# Reading a nanobody interface on a YbaB/EbfC protein

The surface this nanobody covers combines a helix near the target's N-terminus, part of a later helix, and the loop that ends the chain. The target is a nucleoid-associated protein of the YbaB/EbfC family from Candidatus Firestonebacteria. Every structure and outcome here is a computational prediction, and none comes from an assay.

Target sequence: MFDKMKQMYDLQKKAREIKKELEATIVNVEEAGGKIKIAMNGEFKLVSISIDPYFLAPERKIDLENAIKRVISNGVGQSQAASAGKMKELTKGMGLPNF

Starting nanobody: QVQLVESGGGLVQAGGSLRLSCAASGNLFAVVAMGWYRQTPGSQRELVATITSKTVGTAGNTNYVDSVKGRFTISGDNAKNTVYLQMSSLKPEDTAVYYCNLEQFNFLSGRTYDYWGQGTQVTVSS

A model of the two together, with the target as the first chain:
């Protein structure tokens, strides 16, 4: 019983460390020749977005909307891959069945 | 997704022996413990035996309900992701459905989750 509580405490501590590492993992993605750029972290939060003034004209509304959809979709995909890789690295040698 | 498949149950005479097996498959990454529980109709599921997974800096532990100590042994085969319950000196009161349990910690949620097998019937006749 006491060993299980210690194990759970260590696992919770490791979970907090993993969360911090994923927050620090950044992917940079761009679209429209660099006129739209985002940075997304390993927890899928946008850290920054940059939109070139070219897209601020009313006649470019649809192109902007489509470019934003693409850059976010790509950002999620790249962030998911980076997070999976980081998670594998951070949990190496932990939590496997070992009796 | 984690799946547990029990085997090895059946009908045996009092004093006999059986070995139950539970094979775990799926996304096994932070298994905390595995164990065996049993249940008779109209009763709550009862702990029989547990084995804790070793972690860095700790040793695995086994635990048994008093009524089976000295008669049942839980063990694991890490290569097969399988735990066993060796039951000997069986008594009619050991008759029950035996369920395998696996506890797994999820690093993203910070919680443990329980997974259960389908159960295997053990019947001990006098």
């Amino acid at each position: 019983m006491f060993d299980k509580m210690k194990q759970m405490y260590d696992l919770q501590k490791k979970a907090r460390e993993i969360k911090k590492e994923l927050e620090a993992t950044i992917v940079n993605v761009e679209e429209a020749g660099g006129k739209i750029k985002i940075a997304m972290n390993g927890e899928f939060k946008l850290v920054s977005i940059s939109i070139d003034p070219y897209f601020l004209a009313p006649e470019r509304k649809i192109d902007l909307e489509n470019a934003i959809k693409r850059v976010i979709s790509n950002g999620v995909g790249q962030s998911q891959a980076a997070s999976a890789g980081k998670m594998k690295e951070l949990t190496k040698g932990m939590g496997l069945p070992n009796f | 997704q984690v799946q547990l498949v029990e085997s090895g149950g059946g009908l045996v005479q009092a004093g006999g022996s059986l070995r139950l097996s539970c094979a775990a498959s799926g996304n096994l990454f932070a298994v905390v413990a595995m164990g065996w529980y049993r249940q008779t109709p109209g009763s709550q599921r009862e702990l029989v035996a547990t084995i804790t997974s070793k972690t860095v800096g700790t040793a695995g532990n086994t635990n048994y309900v008093d009524s089976v100590k000295g008669r049942f042994t839980i063990s694991g085969d890490n290569a097969k992701n399988t735990v066993y319950l060796q039951m000997s000196s069986l008594k009619p009161e050991d008759t029950a459905v035996y369920y395998c349990n696996l506890e797994q910690f999820n690093f993203l949620s910070g919680r443990t989750y329980d997974y259960w097998g389908q159960g295997t019937q053990v019947t001990v006749s006098s």

Residues are numbered sequentially along each chain, without an antibody numbering scheme. Each variant is built from and compared with the reference, meaning the best design so far. Swaps are always in the nanobody, whose three variable loops are CDR1, CDR2 and CDR3.

## 1. Position 103

In CDR3, E103 forms a salt bridge with the target's K4. Does E to D at position 103 favour or disfavour binding?

It is predicted to do neither, and the reference stays. The shorter D103 holds no steady contact, while the binder's F29 gains a backbone hydrogen bond to target G95 and its V56 meets target Q7 and L11. Either these gains offset the lost bridge, or the bridge contributes little.

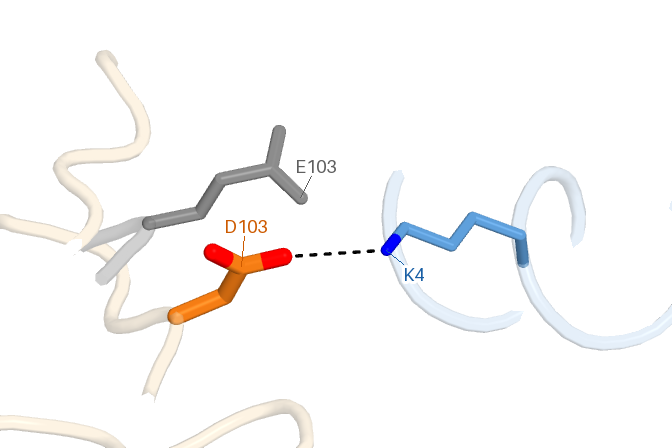
E to D at position 103 beside target K4, with the old side chain gray, the new one orange and the target's residues blue. Dashes in these pictures mark polar contacts in a single prediction; only those that persist from model to model count as bonds in the text.

## 2. Position 105

F105, also in CDR3, lies against M8, L11, Q12 and A15 on the target's first helix. Is F to V at position 105 one to keep or toss?

Toss it, since predicted binding worsens. The variant has no reliable modelled placement on the target. Valine is hydrophobic too, but probably too small to span these helical turns as the ring does.

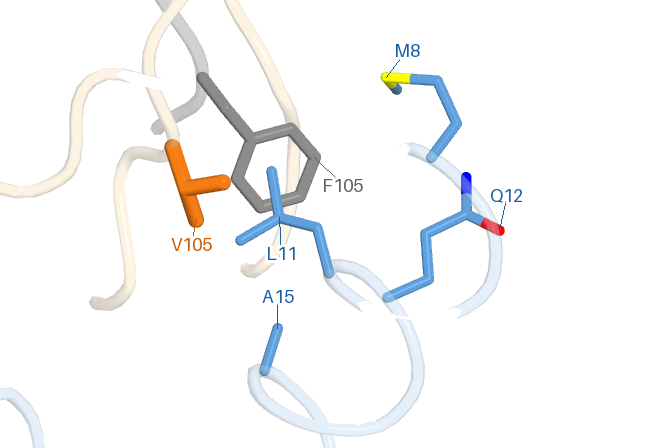
F to V at position 105, with target M8, L11, Q12 and A15.

## 3. Position 52

T52 in CDR2 only grazes the target's last residue, F99. Assume T to A at position 52 is introduced: is binding predicted to drop?

No, it is predicted to rise, and this variant becomes the reference. A52 merely brushes target N98 and F99, but the binder's V56 now rests against target Q7 and L11. A smaller side chain may let CDR2 settle differently, though the V56 contacts also appear in variant 1 without a net gain.

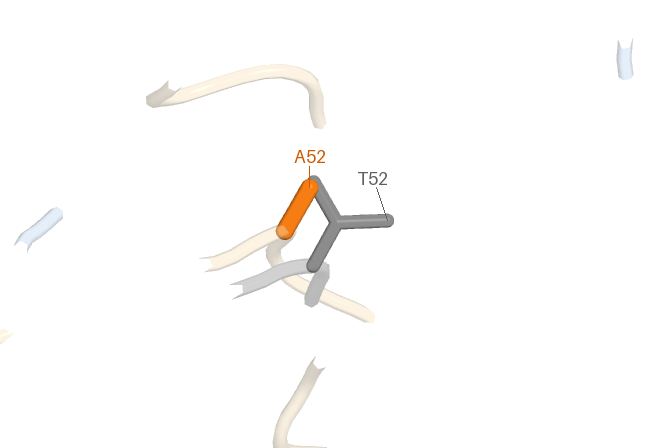
T to A at position 52, with no target residue close enough to be drawn.

## 4. Position 53

Next door, S53 makes a hydrogen bond to the backbone of target N98. What would you expect S to Y at position 53 to do to binding?

It probably weakens it, according to the prediction, so the swap is dropped. No dependable bound arrangement emerges. Tyrosine keeps a hydroxyl but carries it at the far end of a bulky ring, likely out of place for a close approach to the target's backbone.

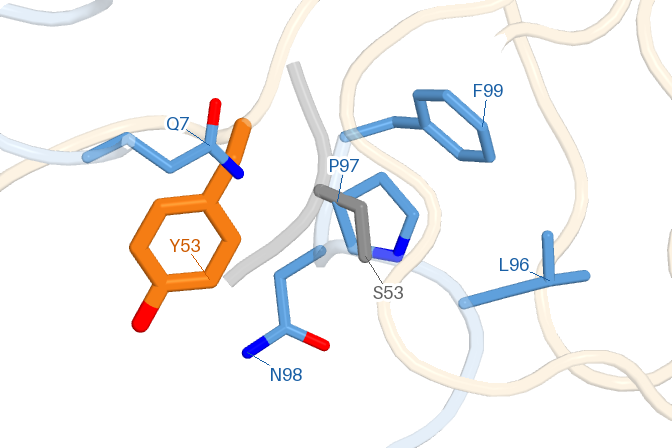
S to Y at position 53, with target Q7, L96, P97, N98 and F99.

## 5. Position 28

In CDR1, L28 leans on L96 in the target's terminal loop. Is L to V at position 28 a gain or a loss, in your view?

It is seemingly a loss in predicted binding, and leucine stays. Where this variant sits on the target is uncertain. Valine is shorter and branches nearer the backbone, so it may fall short of the loop.

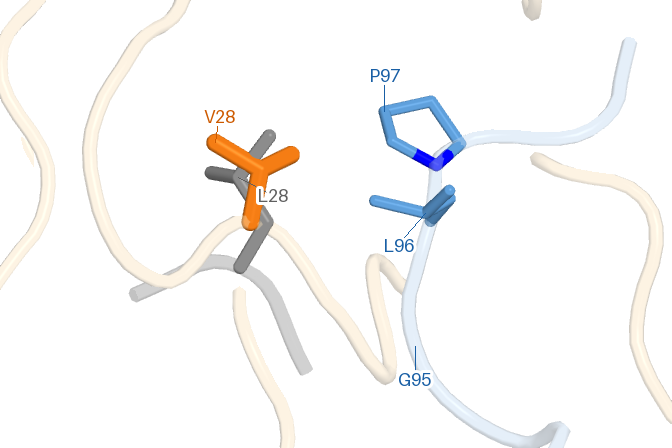
L to V at position 28, laid onto the earlier design's pose, with target G95, L96 and P97.

## 6. Position 31

V31 in CDR1 touches target P97 and shares a backbone hydrogen bond with target G95. Does V to L at position 31 favour binding or work against it?

It is predicted to work against it and is set aside. The modelled complex is too uncertain to read contacts from. With the two backbones so close, there may be no room for a longer side chain.

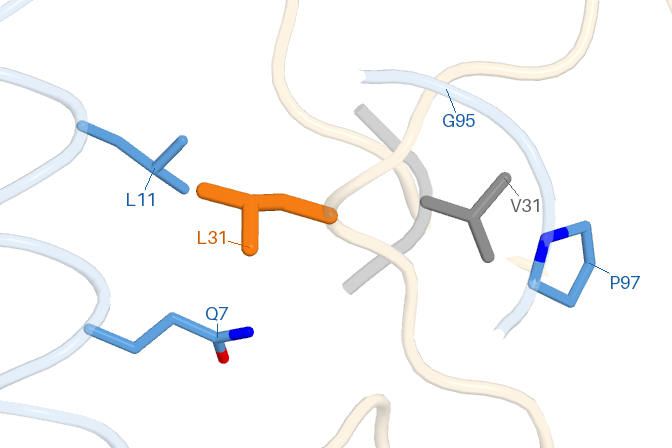
V to L at position 31, laid onto the earlier design's pose, with target Q7, L11, G95 and P97.

## 7. Position 105

The binder's F105 still covers target M8, L11, Q12 and A15. Would you keep or toss F to Q at position 105?

Toss it: predicted binding worsens sharply, with no trustworthy pose. Glutamine has more reach than valine but brings a polar amide to a largely nonpolar patch. Together, the two swaps suggest that this spot needs both size and hydrophobicity.

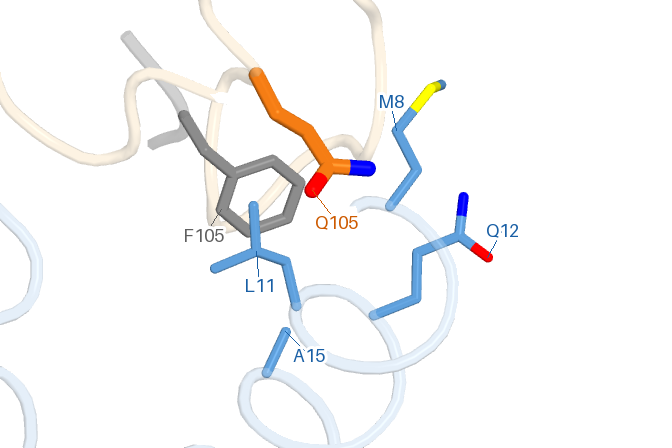
F to Q at position 105, with target M8, L11, Q12 and A15.

## 8. Position 32

V32 in CDR1 lightly brushes target Q7 and L11. If V to I is introduced at position 32, is binding predicted to drop?

No, it is predicted to stay about level, and the reference is unchanged. I32 makes fuller contact with both residues, yet the added nonpolar surface apparently earns little here.

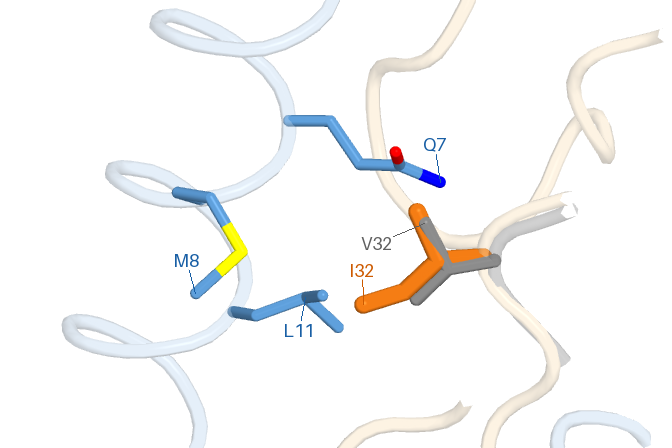
V to I at position 32, with target Q7, M8 and L11.

## 9. Position 29

F29 in CDR1 makes only glancing contact with target M94 and G95. What, if anything, should F to L at position 29 do to binding?

It is predicted to strengthen it greatly, and this variant becomes the reference. L29 nestles against target T91 and M94. Elsewhere, the binder's S53 gains contact with target P97, while its T112 leaves target M8. A flexible, branched side chain probably fits this junction of helix and loop better than a flat ring.

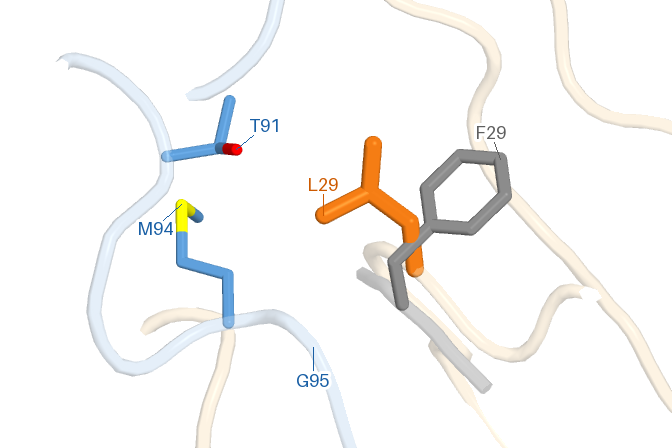
F to L at position 29, with target T91, M94 and G95.

## 10. Position 110

G110 in CDR3 uses its backbone to form a hydrogen bond with target Q12. Would you call G to R at position 110 a gain or a loss?

The prediction makes it a loss, so the reference stands. R110 keeps the bond and lies along target Q12, A15 and R16, but puts its positive charge near that of R16. The binder also loses contacts from L29 to target M94, S53 to P97, and T55 to the L96 backbone. Repulsion in this arrangement and a looser hold on the loop may outweigh the added contact.

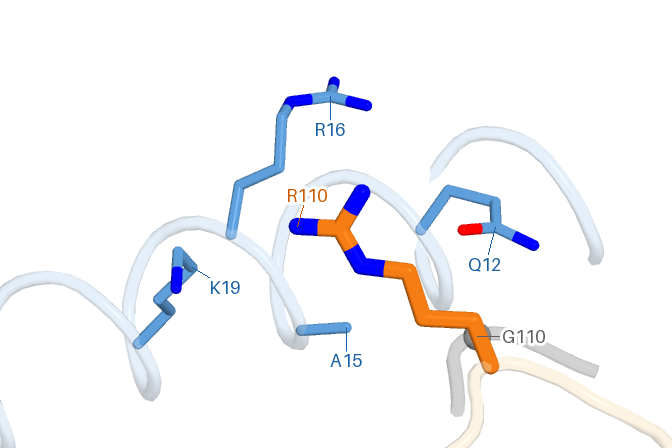
G to R at position 110, with target Q12, A15, R16 and K19.

## 11. Position 30

A30 in CDR1 pairs backbone to backbone with target M94. Does A to Y at position 30 favour or disfavour binding?

It disfavours predicted binding and is not carried forward. Y30 hydrogen-bonds to target T91, touches T91 and M94, and moves its backbone bond to G95. The binder's T112 regains target M8, but its L28 loses P97 and its L29 loses M94. The ring seems to win contacts at its neighbours' expense.

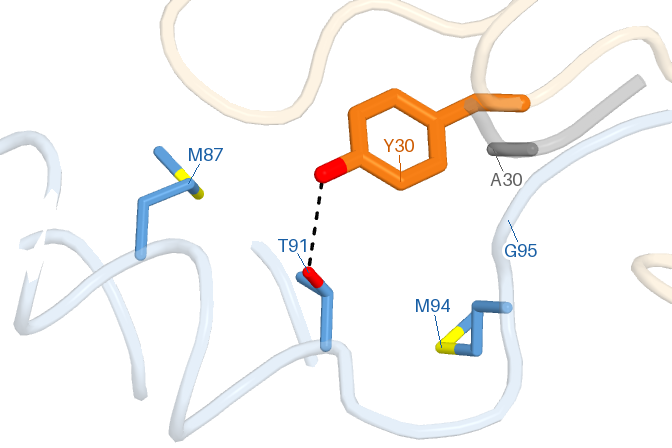
A to Y at position 30, with target M87, T91, M94 and G95.

## 12. Positions 32 and 110

The binder's V32 skims target Q7 and L11, and its G110 backbone bonds to target Q12. Should V to T at position 32, together with G to R at position 110, be kept or tossed?

Keep them: predicted binding improves, and the pair enters the reference. T32 rests against target Q7, a plausible neighbour for a small polar side chain. R110 keeps the Q12 bond and touches target A15 and R16, now without the close approach of like charges.

Since the arginine alone is unfavourable, threonine makes the difference in its presence. Threonine is not tested alone, however, so whether arginine helps in the pair is unknown.

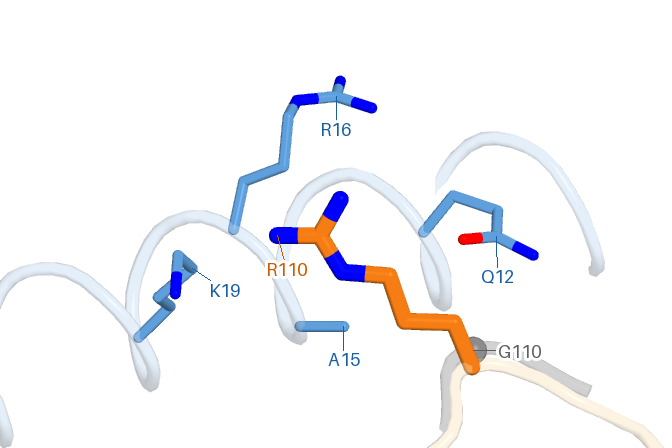
G to R at position 110, with target Q12, A15, R16 and K19.

## 13. Position 107

F107 in CDR3 bridges target L11, K14, A15 and I18 on the first helix and T91 and M94 farther along the chain. Assume F to I at position 107: is binding predicted to drop?

Yes, it is predicted to drop, and phenylalanine stays. I107 keeps target A15, I18 and T91 and adds M87, but gives up L11, K14 and M94. The binder's T55 also trades target N98 for M94. Isoleucine likely lacks the breadth to fill this site.

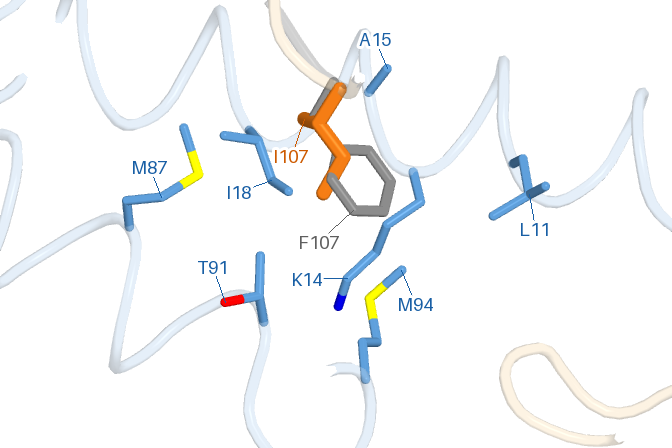
F to I at position 107, with target L11, K14, A15, I18, M87, T91 and M94.

## 14. Positions 52 and 107

The binder's A52 brushes target N98 and F99, while its F107 spans target L11, K14, A15, I18, T91 and M94. What do you expect from A to G at position 52 with F to W at position 107?

Predicted binding weakens, and neither swap is kept. Both new residues retain their predecessors' contacts, and the binder's A30 gains a backbone bond to target G95. However, its L29 loses target T91 and M94, and its S53 loses P97. Tryptophan may crowd L29, or glycine may loosen CDR2; this variant cannot separate the two.

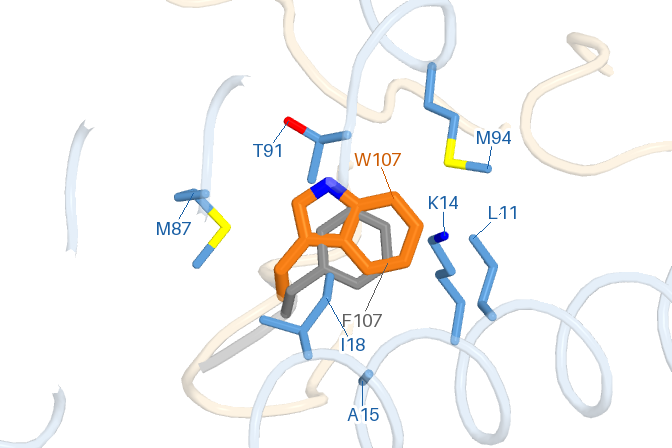
F to W at position 107, with target L11, K14, A15, I18, M87, T91 and M94.

## 15. Position 107

The binder's F107 remains between the target's first helix and its T91 and M94. Is F to T at position 107 a gain or a loss?

It is a large predicted loss and is discarded. The variant finds no convincing position on the target. Threonine is small and partly polar, so it probably leaves this hydrophobic site even less well filled than isoleucine does.

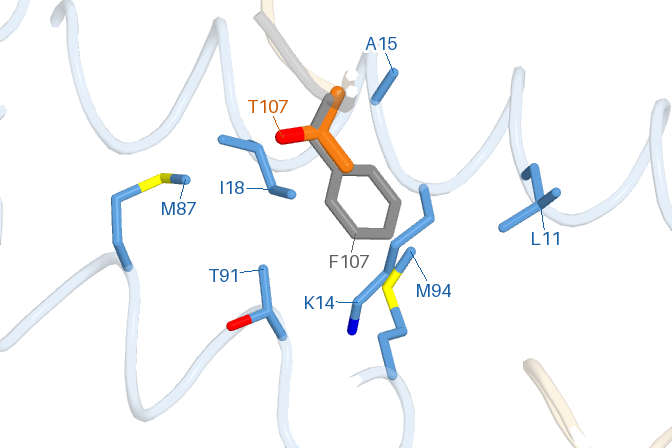
F to T at position 107, with target L11, K14, A15, I18, M87, T91 and M94.

## 16. Position 105

In the current reference, F105 lies on target M8, L11, Q12 and A15 as before. Does F to V at position 105 favour or disfavour binding in this setting?

It strongly disfavours predicted binding, again leaving the pose uncertain, and the reference holds. The swaps adopted since variant 2 apparently cannot replace the ring's coverage of the helix.

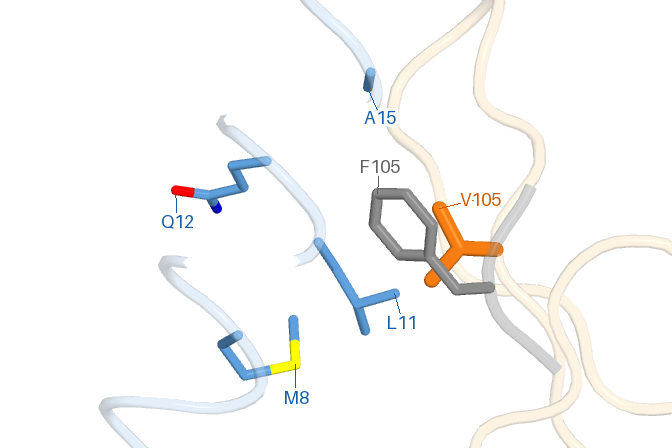
F to V at position 105, with target M8, L11, Q12 and A15.

## 17. Positions 29 and 54

The binder's L29 touches target T91 and M94, while K54 in CDR2 lies against target N98 and pairs with its backbone. Would you keep or toss L to V at position 29 with K to H at position 54?

Toss them, because predicted binding worsens. The pose shifts: V29 keeps target T91 and bonds to the G95 backbone but loses M94, while H54 leaves N98 for target D3. The binder's V31 gains contacts with target G95 and L96, but its L28, A30 and M34 lose P97, M94 and F99, respectively. The altered hold on the loop is probably poorer, though neither swap can be singled out.

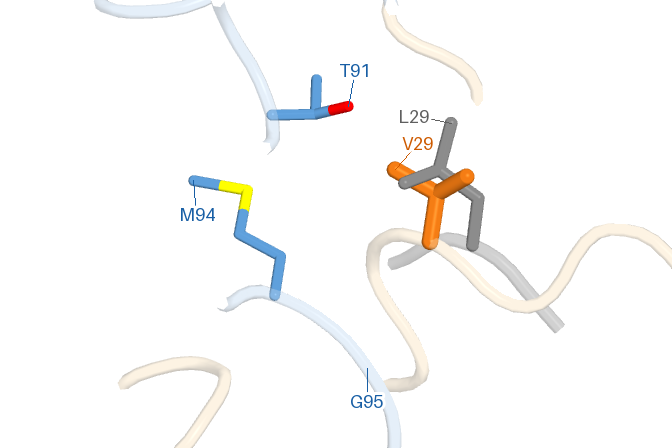
L to V at position 29, with target T91, M94 and G95.

## The resulting design

The best design overall is variant 12, carrying F to L at position 29, V to T at position 32, T to A at position 52 and G to R at position 110. Its modelled interface is confident, and it is predicted to bind far better than the start.

Final nanobody: QVQLVESGGGLVQAGGSLRLSCAASGNLLAVTAMGWYRQTPGSQRELVATIASKTVGTAGNTNYVDSVKGRFTISGDNAKNTVYLQMSSLKPEDTAVYYCNLEQFNFLSRRTYDYWGQGTQVTVSS

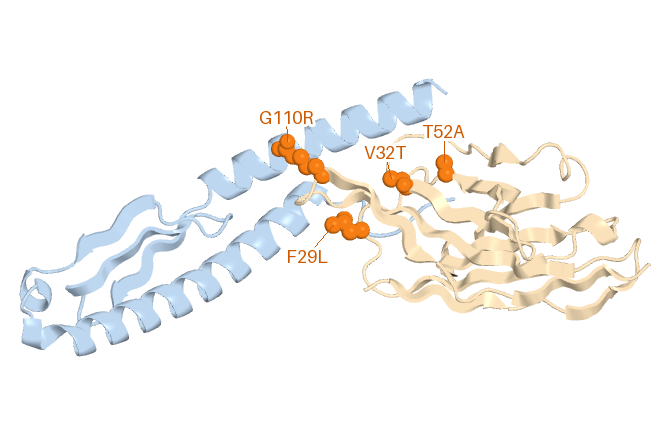
The whole final complex, with the target pale blue, the binder pale orange and the side chains that differ from the start as orange spheres.

## What this target wants

On the helices, the predictions favour broad hydrophobic rings in CDR3. The binder's F105 covers target M8, L11, Q12 and A15, and its F107 links the first helix to target T91 and M94. Every smaller or more polar replacement tried fares worse, and tryptophan at 107 brings no gain when paired with glycine at 52.

Along the target's terminal loop, the predictions favour a close fit: leucine at binder positions 28 and 29, small residues at 30, 31, 52 and 53, and K54's backbone bond to target N98. The binder's M34, I51 and V83 surround target F99, and its N78 bonds to N98, though no variant tests these four.

The binder's salt bridge from E103 to target K4 appears dispensable, and arginine at 110 is favoured only alongside threonine at 32. The predictions argue for avoiding extra bulk at 30, 31 and 53, a shorter side chain at 28, and new contacts that come at the cost of the hold on the target's loop.